Recognition of an ABM domain by an antibody Fv

An asparagine stands out on one helix of the target, an ABM domain-containing protein, as a polar side chain among valines, a leucine and an alanine. The antibody Fv studied here meets this helix and the neighbouring helices, strands and loops. Every structure and binding outcome below is a prediction, with no measurement behind it.

The target sequence is: MDGTGRIGRLMMMRAQPGRGSELADALVRVAEGLRGFPGCELYLVSQDRSAPDTVRVTEVWADEAAAQAALAAPAADSTAPSVNDVLAMLAGPPERVDVVPLGGVGAGDAGR

The starting design is: VH: EVKLVESGGGLVQPGGSRKLSCAASGFTFDDFNMAWVRQAPGKGPEWVAFILDNGATKYYADTVTGRFTISRENAKNTLYLEMSSLRSEDTAMYYCARERVLSRWVLVIDYWGQGTSVTVSS VL: DVVMTQTPLSLPVSLGDQASISCRSSQSLTKVIFTASVHWYLQKPGQSPKLLIYKVSNRASGVPDRFSGSGSGTDFTLKISRVEAEDLGVYFCSQTYAGVDTFGGGTKLEIK

Predicted starting complex, target first:
Amino acid sequence: MDGTGRIGRLMMMRAQPGRGSELADALVRVAEGLRGFPGCELYLVSQDRSAPDTVRVTEVWADEAAAQAALAAPAADSTAPSVNDVLAMLAGPPERVDVVPLGGVGAGDAGR
Amino acid sequence: EVKLVESGGGLVQPGGSRKLSCAASGFTFDDFNMAWVRQAPGKGPEWVAFILDNGATKYYADTVTGRFTISRENAKNTLYLEMSSLRSEDTAMYYCARERVLSRWVLVIDYWGQGTSVTVSS
Amino acid sequence: DVVMTQTPLSLPVSLGDQASISCRSSQSLTKVIFTASVHWYLQKPGQSPKLLIYKVSNRASGVPDRFSGSGSGTDFTLKISRVEAEDLGVYFCSQTYAGVDTFGGGTKLEIK
Repeated sequence: MDGTGRIGRLMMMRAQPGRGSELADALVRVAEGLRGFPGCELYLVSQDRSAPDTVRVTEVWADEAAAQAALAAPAADSTAPSVNDVLAMLAGPPERVDVVPLGGVGAGDAGR
Repeated sequence: EVKLVESGGGLVQPGGSRKLSCAASGFTFDDFNMAWVRQAPGKGPEWVAFILDNGATKYYADTVTGRFTISRENAKNTLYLEMSSLRSEDTAMYYCARERVLSRWVLVIDYWGQGTSVTVSS
Repeated sequence: DVVMTQTPLSLPVSLGDQASISCRSSQSLTKVIFTASVHWYLQKPGQSPKLLIYKVSNRASGVPDRFSGSGSGTDFTLKISRVEAEDLGVYFCSQTYAGVDTFGGGTKLEIK
């Protein structure tokens, strides 16, 4: 369904050599902090099978306002990784591609 | 109260080298990420390099990769930029910049030094 | 790479006028983790840039309330409700993403 106002982002992060699983674990903790967050439809962390220092995040949000609300929210707790914790694991800046979610199976069932 | 004072600029020939220093005071230096930003005359600023608060991660603009090295000595509250293979397009005012983590995943340069001028000319 | 495009390049005004400066990003800025955000700086003649507005709409310490910022997605605006002589200089927008900063080309605010 075109023109729904949904927004998406594909991220690719290259960890420093041997730190891919540590990075992935940190990003899963970020994702867990989004459980049940209004308008977060997908926040999926994946590690490349053949390149374990490459970690990918797929995001889908109901609209820009929902994504903005997530930015404004306080950190879930003091054990959540900080931006500097994540930056310390990276070999370079994260790559991102903004996308328009067009549909599919498994996206958009927020609150389930 | 926050002070960032750059030094080490000057006139240098093409192909030459320079090391810039930035003395920081008025804040806990090792709690902050740092950057170098340059500004050619009449132009907007151009980010040059970034270094994490503990020095673990460094990023460089494509225009300087392989030629410039950012580093820091947290015990001395000092940020450095080593520049080699200098070109005329590197001519600029070089600013030391402090980068604050605001909230969640948002960063900002919240203080700039006064700058030190580097002129690459024969 | 992100490009920040400012308009106008020069903005002549009379004291007391409202001024409006536009900044457009080549990529959308509203996402969770490594979120790009727009900041505004003022560089007065012979000085280094100083932070004016951070996170789109928040005034830095000591910045008068005649300055306001707004925007979302790719389009951002700085407004000055009543220009004073001390406001003259060059205004820069910026986007910061994961420690990488990208600046606009600047808008010169000058008295007509």

Binder residues carry the prefix H: for the heavy chain or L: for the light chain, numbered sequentially along each. Target residues, such as that asparagine, N84, have no prefix.

The first trial makes three substitutions: F to Y at position H:50, V to I at H:101 and T to G at L:35. The old residues touch L87, V83 and L71, respectively. In silico, affinity is on par with the starting design, which is kept. H:I101 still meets V83, while H:Y50 and L:G35 only graze their partners, suggesting that those contacts contribute little or are compensated.

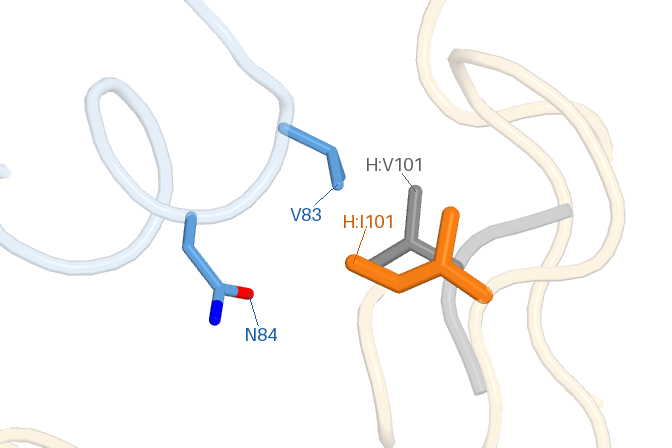
V to I at H:101 is shown near V83 and N84, with the old side chain gray, the new one orange and target residues blue. Each close-up shows one of several predicted models, with close polar atoms joined by dashes; some don't hold up in repeat predictions, and the text doesn't count them.

Trial 2 combines V to N at H:101, F to Y at L:34 and A to S at L:98. H:V101 rests on V83, L:A98 on P94, and L:F34 in a hydrophobic patch of M13, V83, V86, L87, L90 and P94. The outcome is a greatly destabilized complex in the prediction. L:S98 keeps P94, but L:Y34 retains only V83 and V86, and H:N101 hardly reaches the helix. Adding polar groups against a nonpolar surface is a plausible cause.

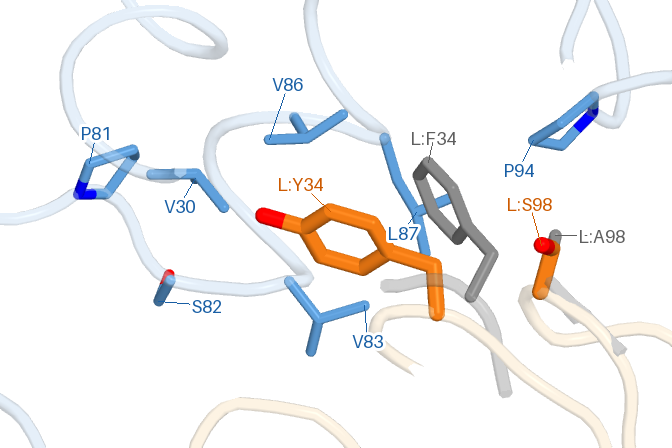
F to Y at L:34 and A to S at L:98 are shown with V83, V86, L87 and P94.

Trial 3 changes L to F at H:52, a CDR-H2 residue lying against N84, L87 and A88. Against the best design so far, still the starting one, the variant loses heavily on predicted affinity. The ring keeps L87 and A88 but leaves N84. That contact also lapses in trial 1 without a net penalty, so a poor fit of the larger ring is the likelier explanation.

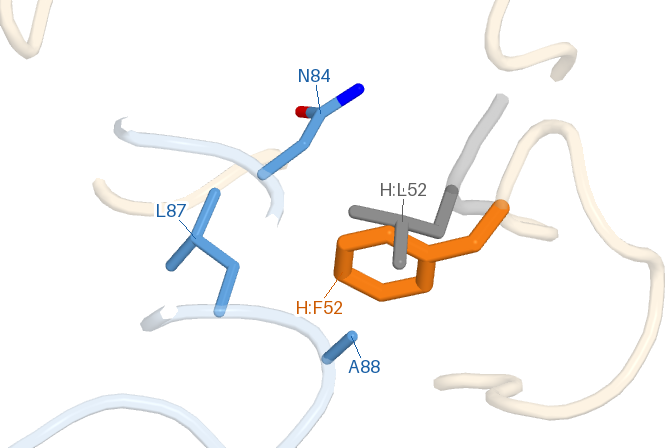
L to F at H:52 is shown beside N84, L87 and A88.

Trial 4 changes V to I at L:32, where CDR-L1 touches W61 and A70. The substitution produces equivalent computed binding and is not kept. Isoleucine adds a contact with A67, so there appears to be room for its extra carbon but little reward.

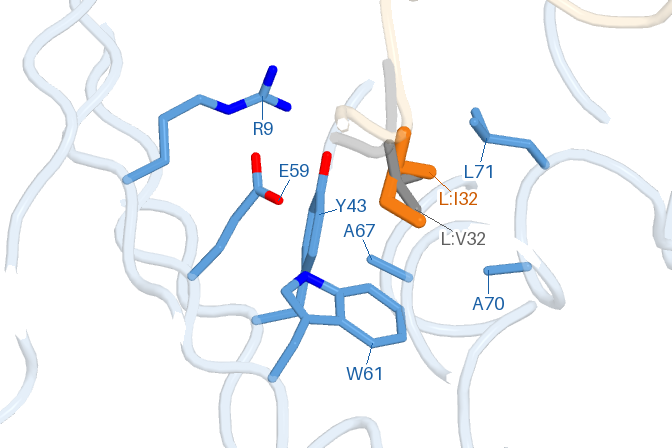
V to I at L:32 is shown with W61, A67 and A70.

Trial 5 joins W to F at H:105, T to D at L:30 and I to V at L:33. H:W105 covers V30, S82, V83 and V86; L:T30 hydrogen-bonds to E64 and touches A67 and Q68; the L:I33 backbone bonds to R9. Afterwards the binder is predicted to hold the target more loosely. H:F105 only brushes V83, L:V33 meets L27 and V30, and L:D30 bonds to R9 through its backbone but lies close to E64. Repulsion between these carboxylates may contribute.

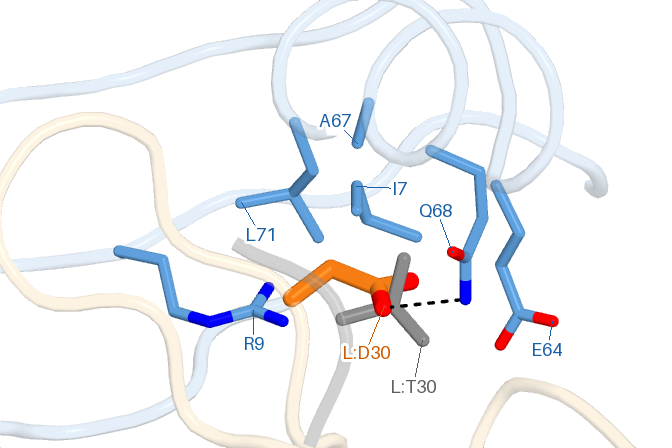
T to D at L:30 is shown with R9, E64 and A67.

Trial 6 substitutes Y to H at H:59, R to V at H:104 and Q to N at L:27. H:Y59 lies over L87, G92 and P93, H:R104 touches A75, and L:Q27 hydrogen-bonds to R96. Modelled affinity declines. H:H59 gives up L87, and the other two scarcely touch the target. All three side chains are shorter, so lost reach may be the shared problem.

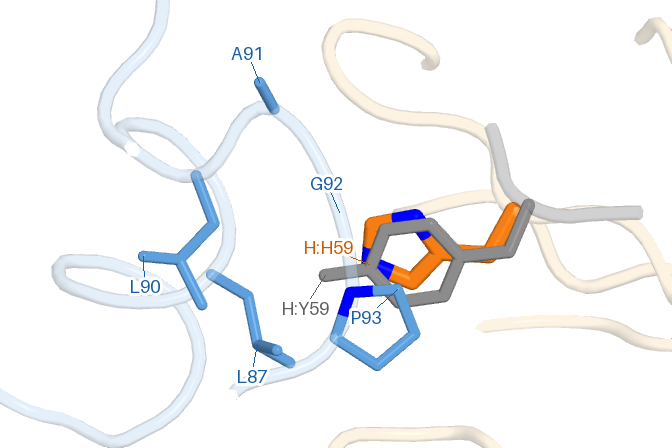
Y to H at H:59 is shown near L87, G92 and P93.

Trial 7 makes N to T at H:33, R to V at H:104 and F to I at L:34. The old residues bond to N84, touch A75 and fill the hydrophobic patch, respectively. The predicted result is a strongly destabilized complex. No reliable binding geometry emerges, so contacts cannot identify the cause.

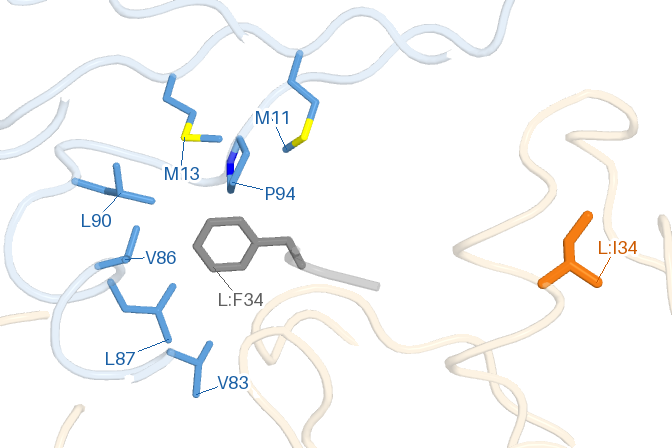
F to I at L:34 is laid onto the earlier design's pose, among M13, V83, V86 and L87.

Trial 8 brings K to E at L:31, V to G at L:32 and Y to H at L:97. L:K31 lies against R9 and forms a salt bridge with D98, L:V32 touches W61 and A70, and L:Y97 rests on R96. The variant wins on predicted affinity, and all three substitutions enter the best design so far. L:E31 turns to Q68 and L71, L:G32 makes only glancing contact, and L:H97 hydrogen-bonds to the P94 backbone. Glycine may let CDR-L1 settle differently, outweighing the lost salt bridge, but no substitution can be credited alone.

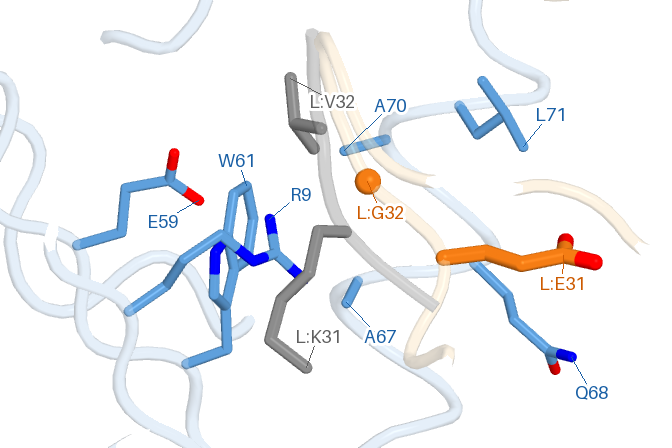
K to E at L:31 and V to G at L:32 are shown with R9, Q68 and L71.

Trial 9 changes A to M at L:98, a CDR-L3 residue touching P94. Compared with the trial 8 design, this produces tighter predicted binding, and it is carried forward. Methionine keeps P94 and extends to V83 and L87. Its long, flexible, nonpolar side chain probably buries surface that alanine cannot reach.

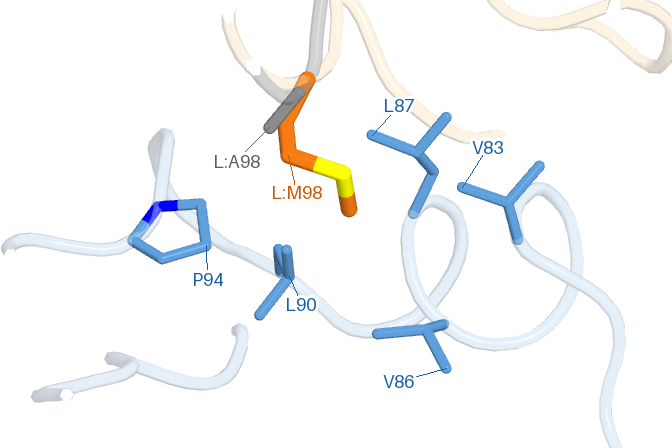
A to M at L:98 is shown with V83, L87 and P94.

Trial 10 makes W to F at H:105 alone, where the tryptophan now touches V30, L71 and V83. The binder is expected to hold on about as tightly as the trial 9 design, which stays. H:F105 keeps only L71, but L:F34 picks up V83, perhaps compensating. The same substitution therefore need not explain the decline in trial 5, although the surrounding design differs.

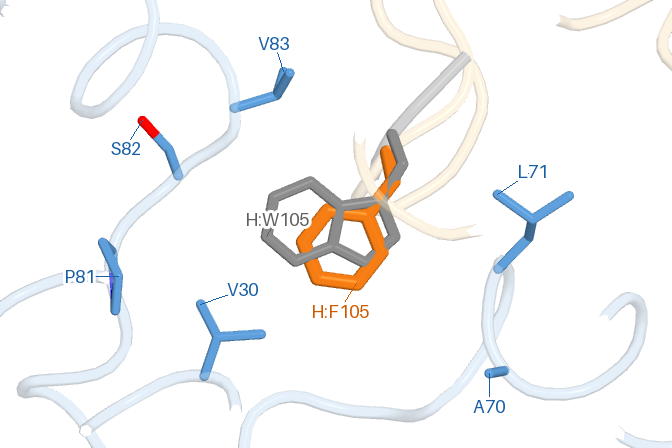
W to F at H:105 is shown with V30, L71 and V83.

Trial 11 combines T to I at H:57, E to L at L:31 and F to W at L:34. H:T57 hydrogen-bonds to Q16 and the backbone of L87 and A88. L:E31 bonds to R9 and Q68 and touches L71, while L:F34 now sits among M13, L27, V30 and V86. In silico, affinity falls sharply. H:I57 and L:L31 lose their hydrogen bonds and make little contact. L:W34 bonds to Y43, but H:W105 leaves V30 and V83. Lost polar anchors and crowding are both possible causes.

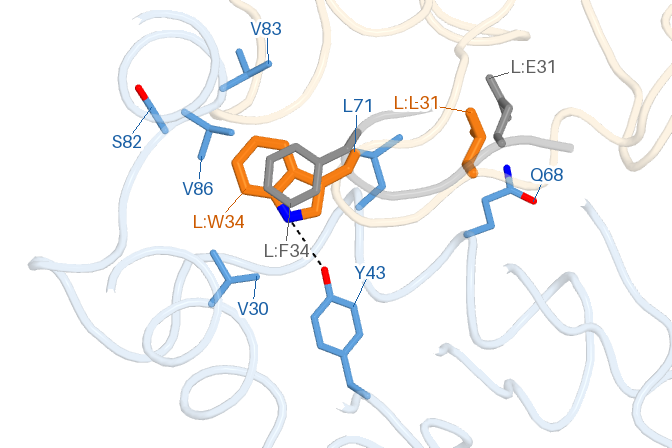
F to W at L:34 and E to L at L:31 are shown with V30, Y43, Q68 and V83.

Trial 12 makes L to I at H:52, Y to H at H:59 and F to L at L:34. The old residues cover the helix around L87, the G92 and P93 loop, and the patch around V30. Together the substitutions destabilize the modelled complex. H:I52 leaves N84, H:H59 touches only A91, and L:L34 keeps M13 and V86 without L27 and V30. Thinner packing across the site is the likely cost.

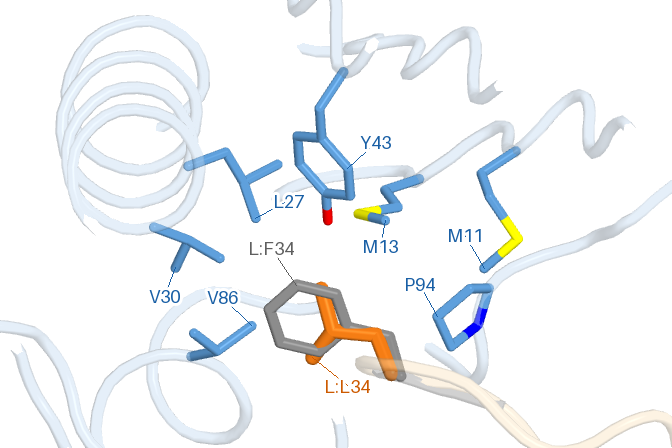
F to L at L:34 is shown with M13, L27, V30 and V86.

Trial 13 substitutes Y to G at H:59, V to F at H:101 and R to D at H:104. H:Y59 covers L87, G92 and P93, H:V101 meets V83, and H:R104 touches A75 and bonds to the P81 backbone. The variant loses badly on computed affinity. Its placement on the target is uncertain, leaving the effects of a removed ring, added bulk and reversed charge unresolved.

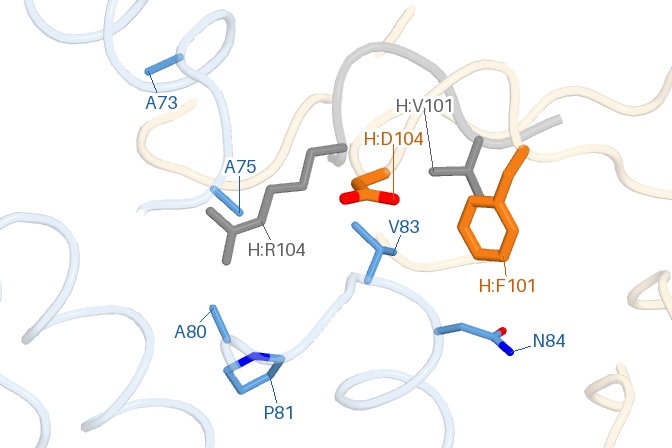
R to D at H:104 and V to F at H:101 are shown with A75, P81 and V83.

Trial 14 changes S to R at L:28, which hydrogen-bonds to D98. This produces equivalent predicted binding and is not adopted. Arginine forms a salt bridge with E64 and bonds to D98 through its backbone. However, L:E31 moves close to the like-charged E64 and some CDR-H3 packing lapses, which may cancel the gain.

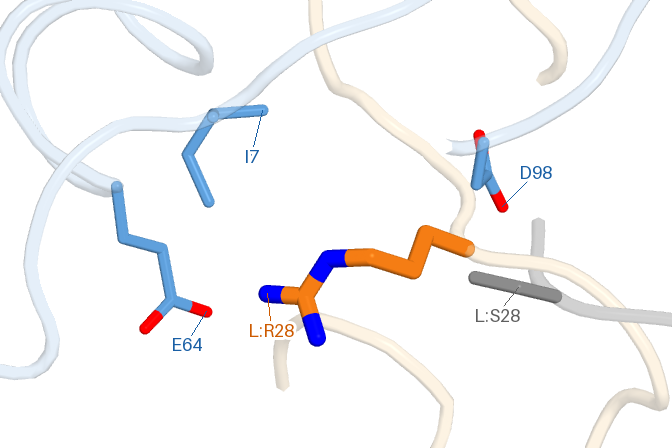
S to R at L:28 is shown with I7, E64 and D98.

Trial 15 changes V to G at H:101, the CDR-H3 residue against V83. The binder is then predicted to hold on more loosely. Glycine makes no lasting contact. With isoleucine tolerated in trial 1, this suggests that a medium aliphatic side chain helps by covering V83 or by steadying the loop.

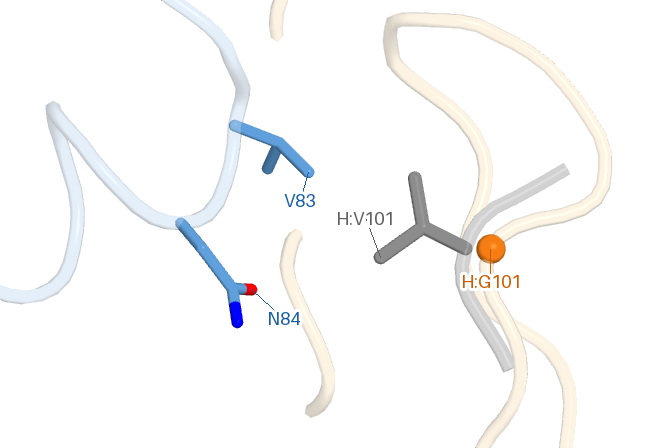
V to G at H:101 is shown beside V83 and N84.

Trial 16 joins T to Y at L:30, F to H at L:34 and K to G at L:55. L:T30 touches E64 and bonds to R96 through its backbone, L:F34 occupies its hydrophobic patch, and L:K55 rests on L71. Computed affinity declines steeply. L:Y30 meets I7 and E64, and L:G55 loses contact. L:H34 bonds to Y43 and touches M11 and M13, but abandons L27, V30 and V86, probably a poor exchange.

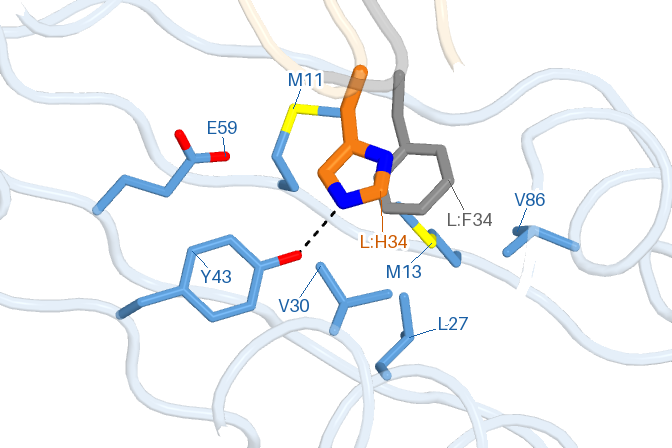
F to H at L:34 is shown with M11, M13, V30 and Y43.

Trial 17 changes S to T at L:28, the hydrogen-bond partner of D98. The predicted stability of the complex is essentially unchanged, and serine stays. Threonine bonds to R96 through its backbone instead. As with arginine, the contacts rearrange without net benefit, suggesting a permissive position.

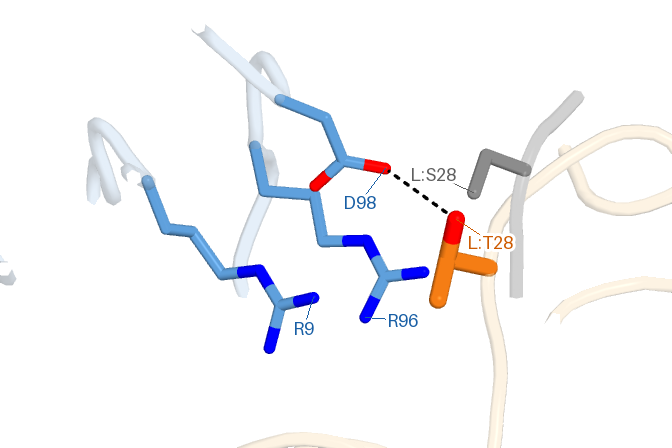
S to T at L:28 is shown with R9, R96 and D98.

The best design overall is that of trial 9, which is predicted to bind far better than the start, with a confidently modelled interface. It carries K to E at L:31, V to G at L:32, Y to H at L:97 and A to M at L:98.

Its sequence is: VH: EVKLVESGGGLVQPGGSRKLSCAASGFTFDDFNMAWVRQAPGKGPEWVAFILDNGATKYYADTVTGRFTISRENAKNTLYLEMSSLRSEDTAMYYCARERVLSRWVLVIDYWGQGTSVTVSS VL: DVVMTQTPLSLPVSLGDQASISCRSSQSLTEGIFTASVHWYLQKPGQSPKLLIYKVSNRASGVPDRFSGSGSGTDFTLKISRVEAEDLGVYFCSQTHMGVDTFGGGTKLEIK

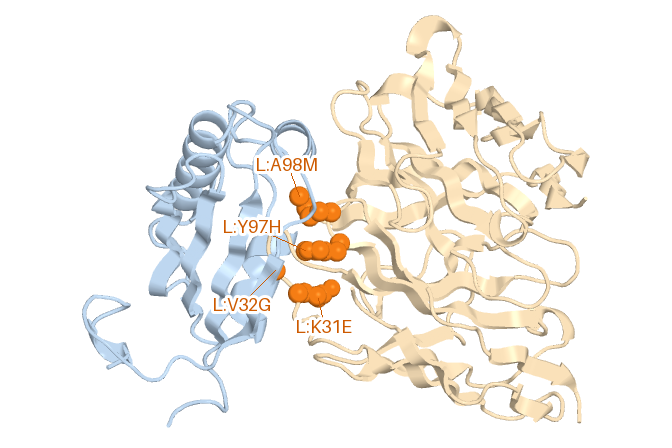
The whole final complex is shown with the target pale blue, the binder pale orange and the side chains that differ from the start as orange spheres.

On this target, the predictions favor well-fitted nonpolar cover for the helix from V83 to A88. Single substitutions give the clearest support: methionine at L:98 reaching V83, L87 and P94, leucine over phenylalanine at H:52, and valine over glycine at H:101. Phenylalanine at L:34 and tyrosine at H:59 also appear worth keeping, since every variant replacing either fares worse, although always alongside other changes.

Around this core, the favored design places hydrogen-bonding groups at H:33 and H:53 for N84, and at H:57 for Q16 and the helix backbone. L:E31, L:G32 and L:H97 are supported as a set. There is latitude at L:28, and H:105 accepts either tryptophan or phenylalanine. The predictions caution against polar replacements facing the hydrophobic patch, shortened side chains at H:59 and H:104, and possibly a carboxylate at L:30 beside E64. A new salt bridge or hydrogen bond does not by itself signal better predicted binding, especially when packing is lost to make it.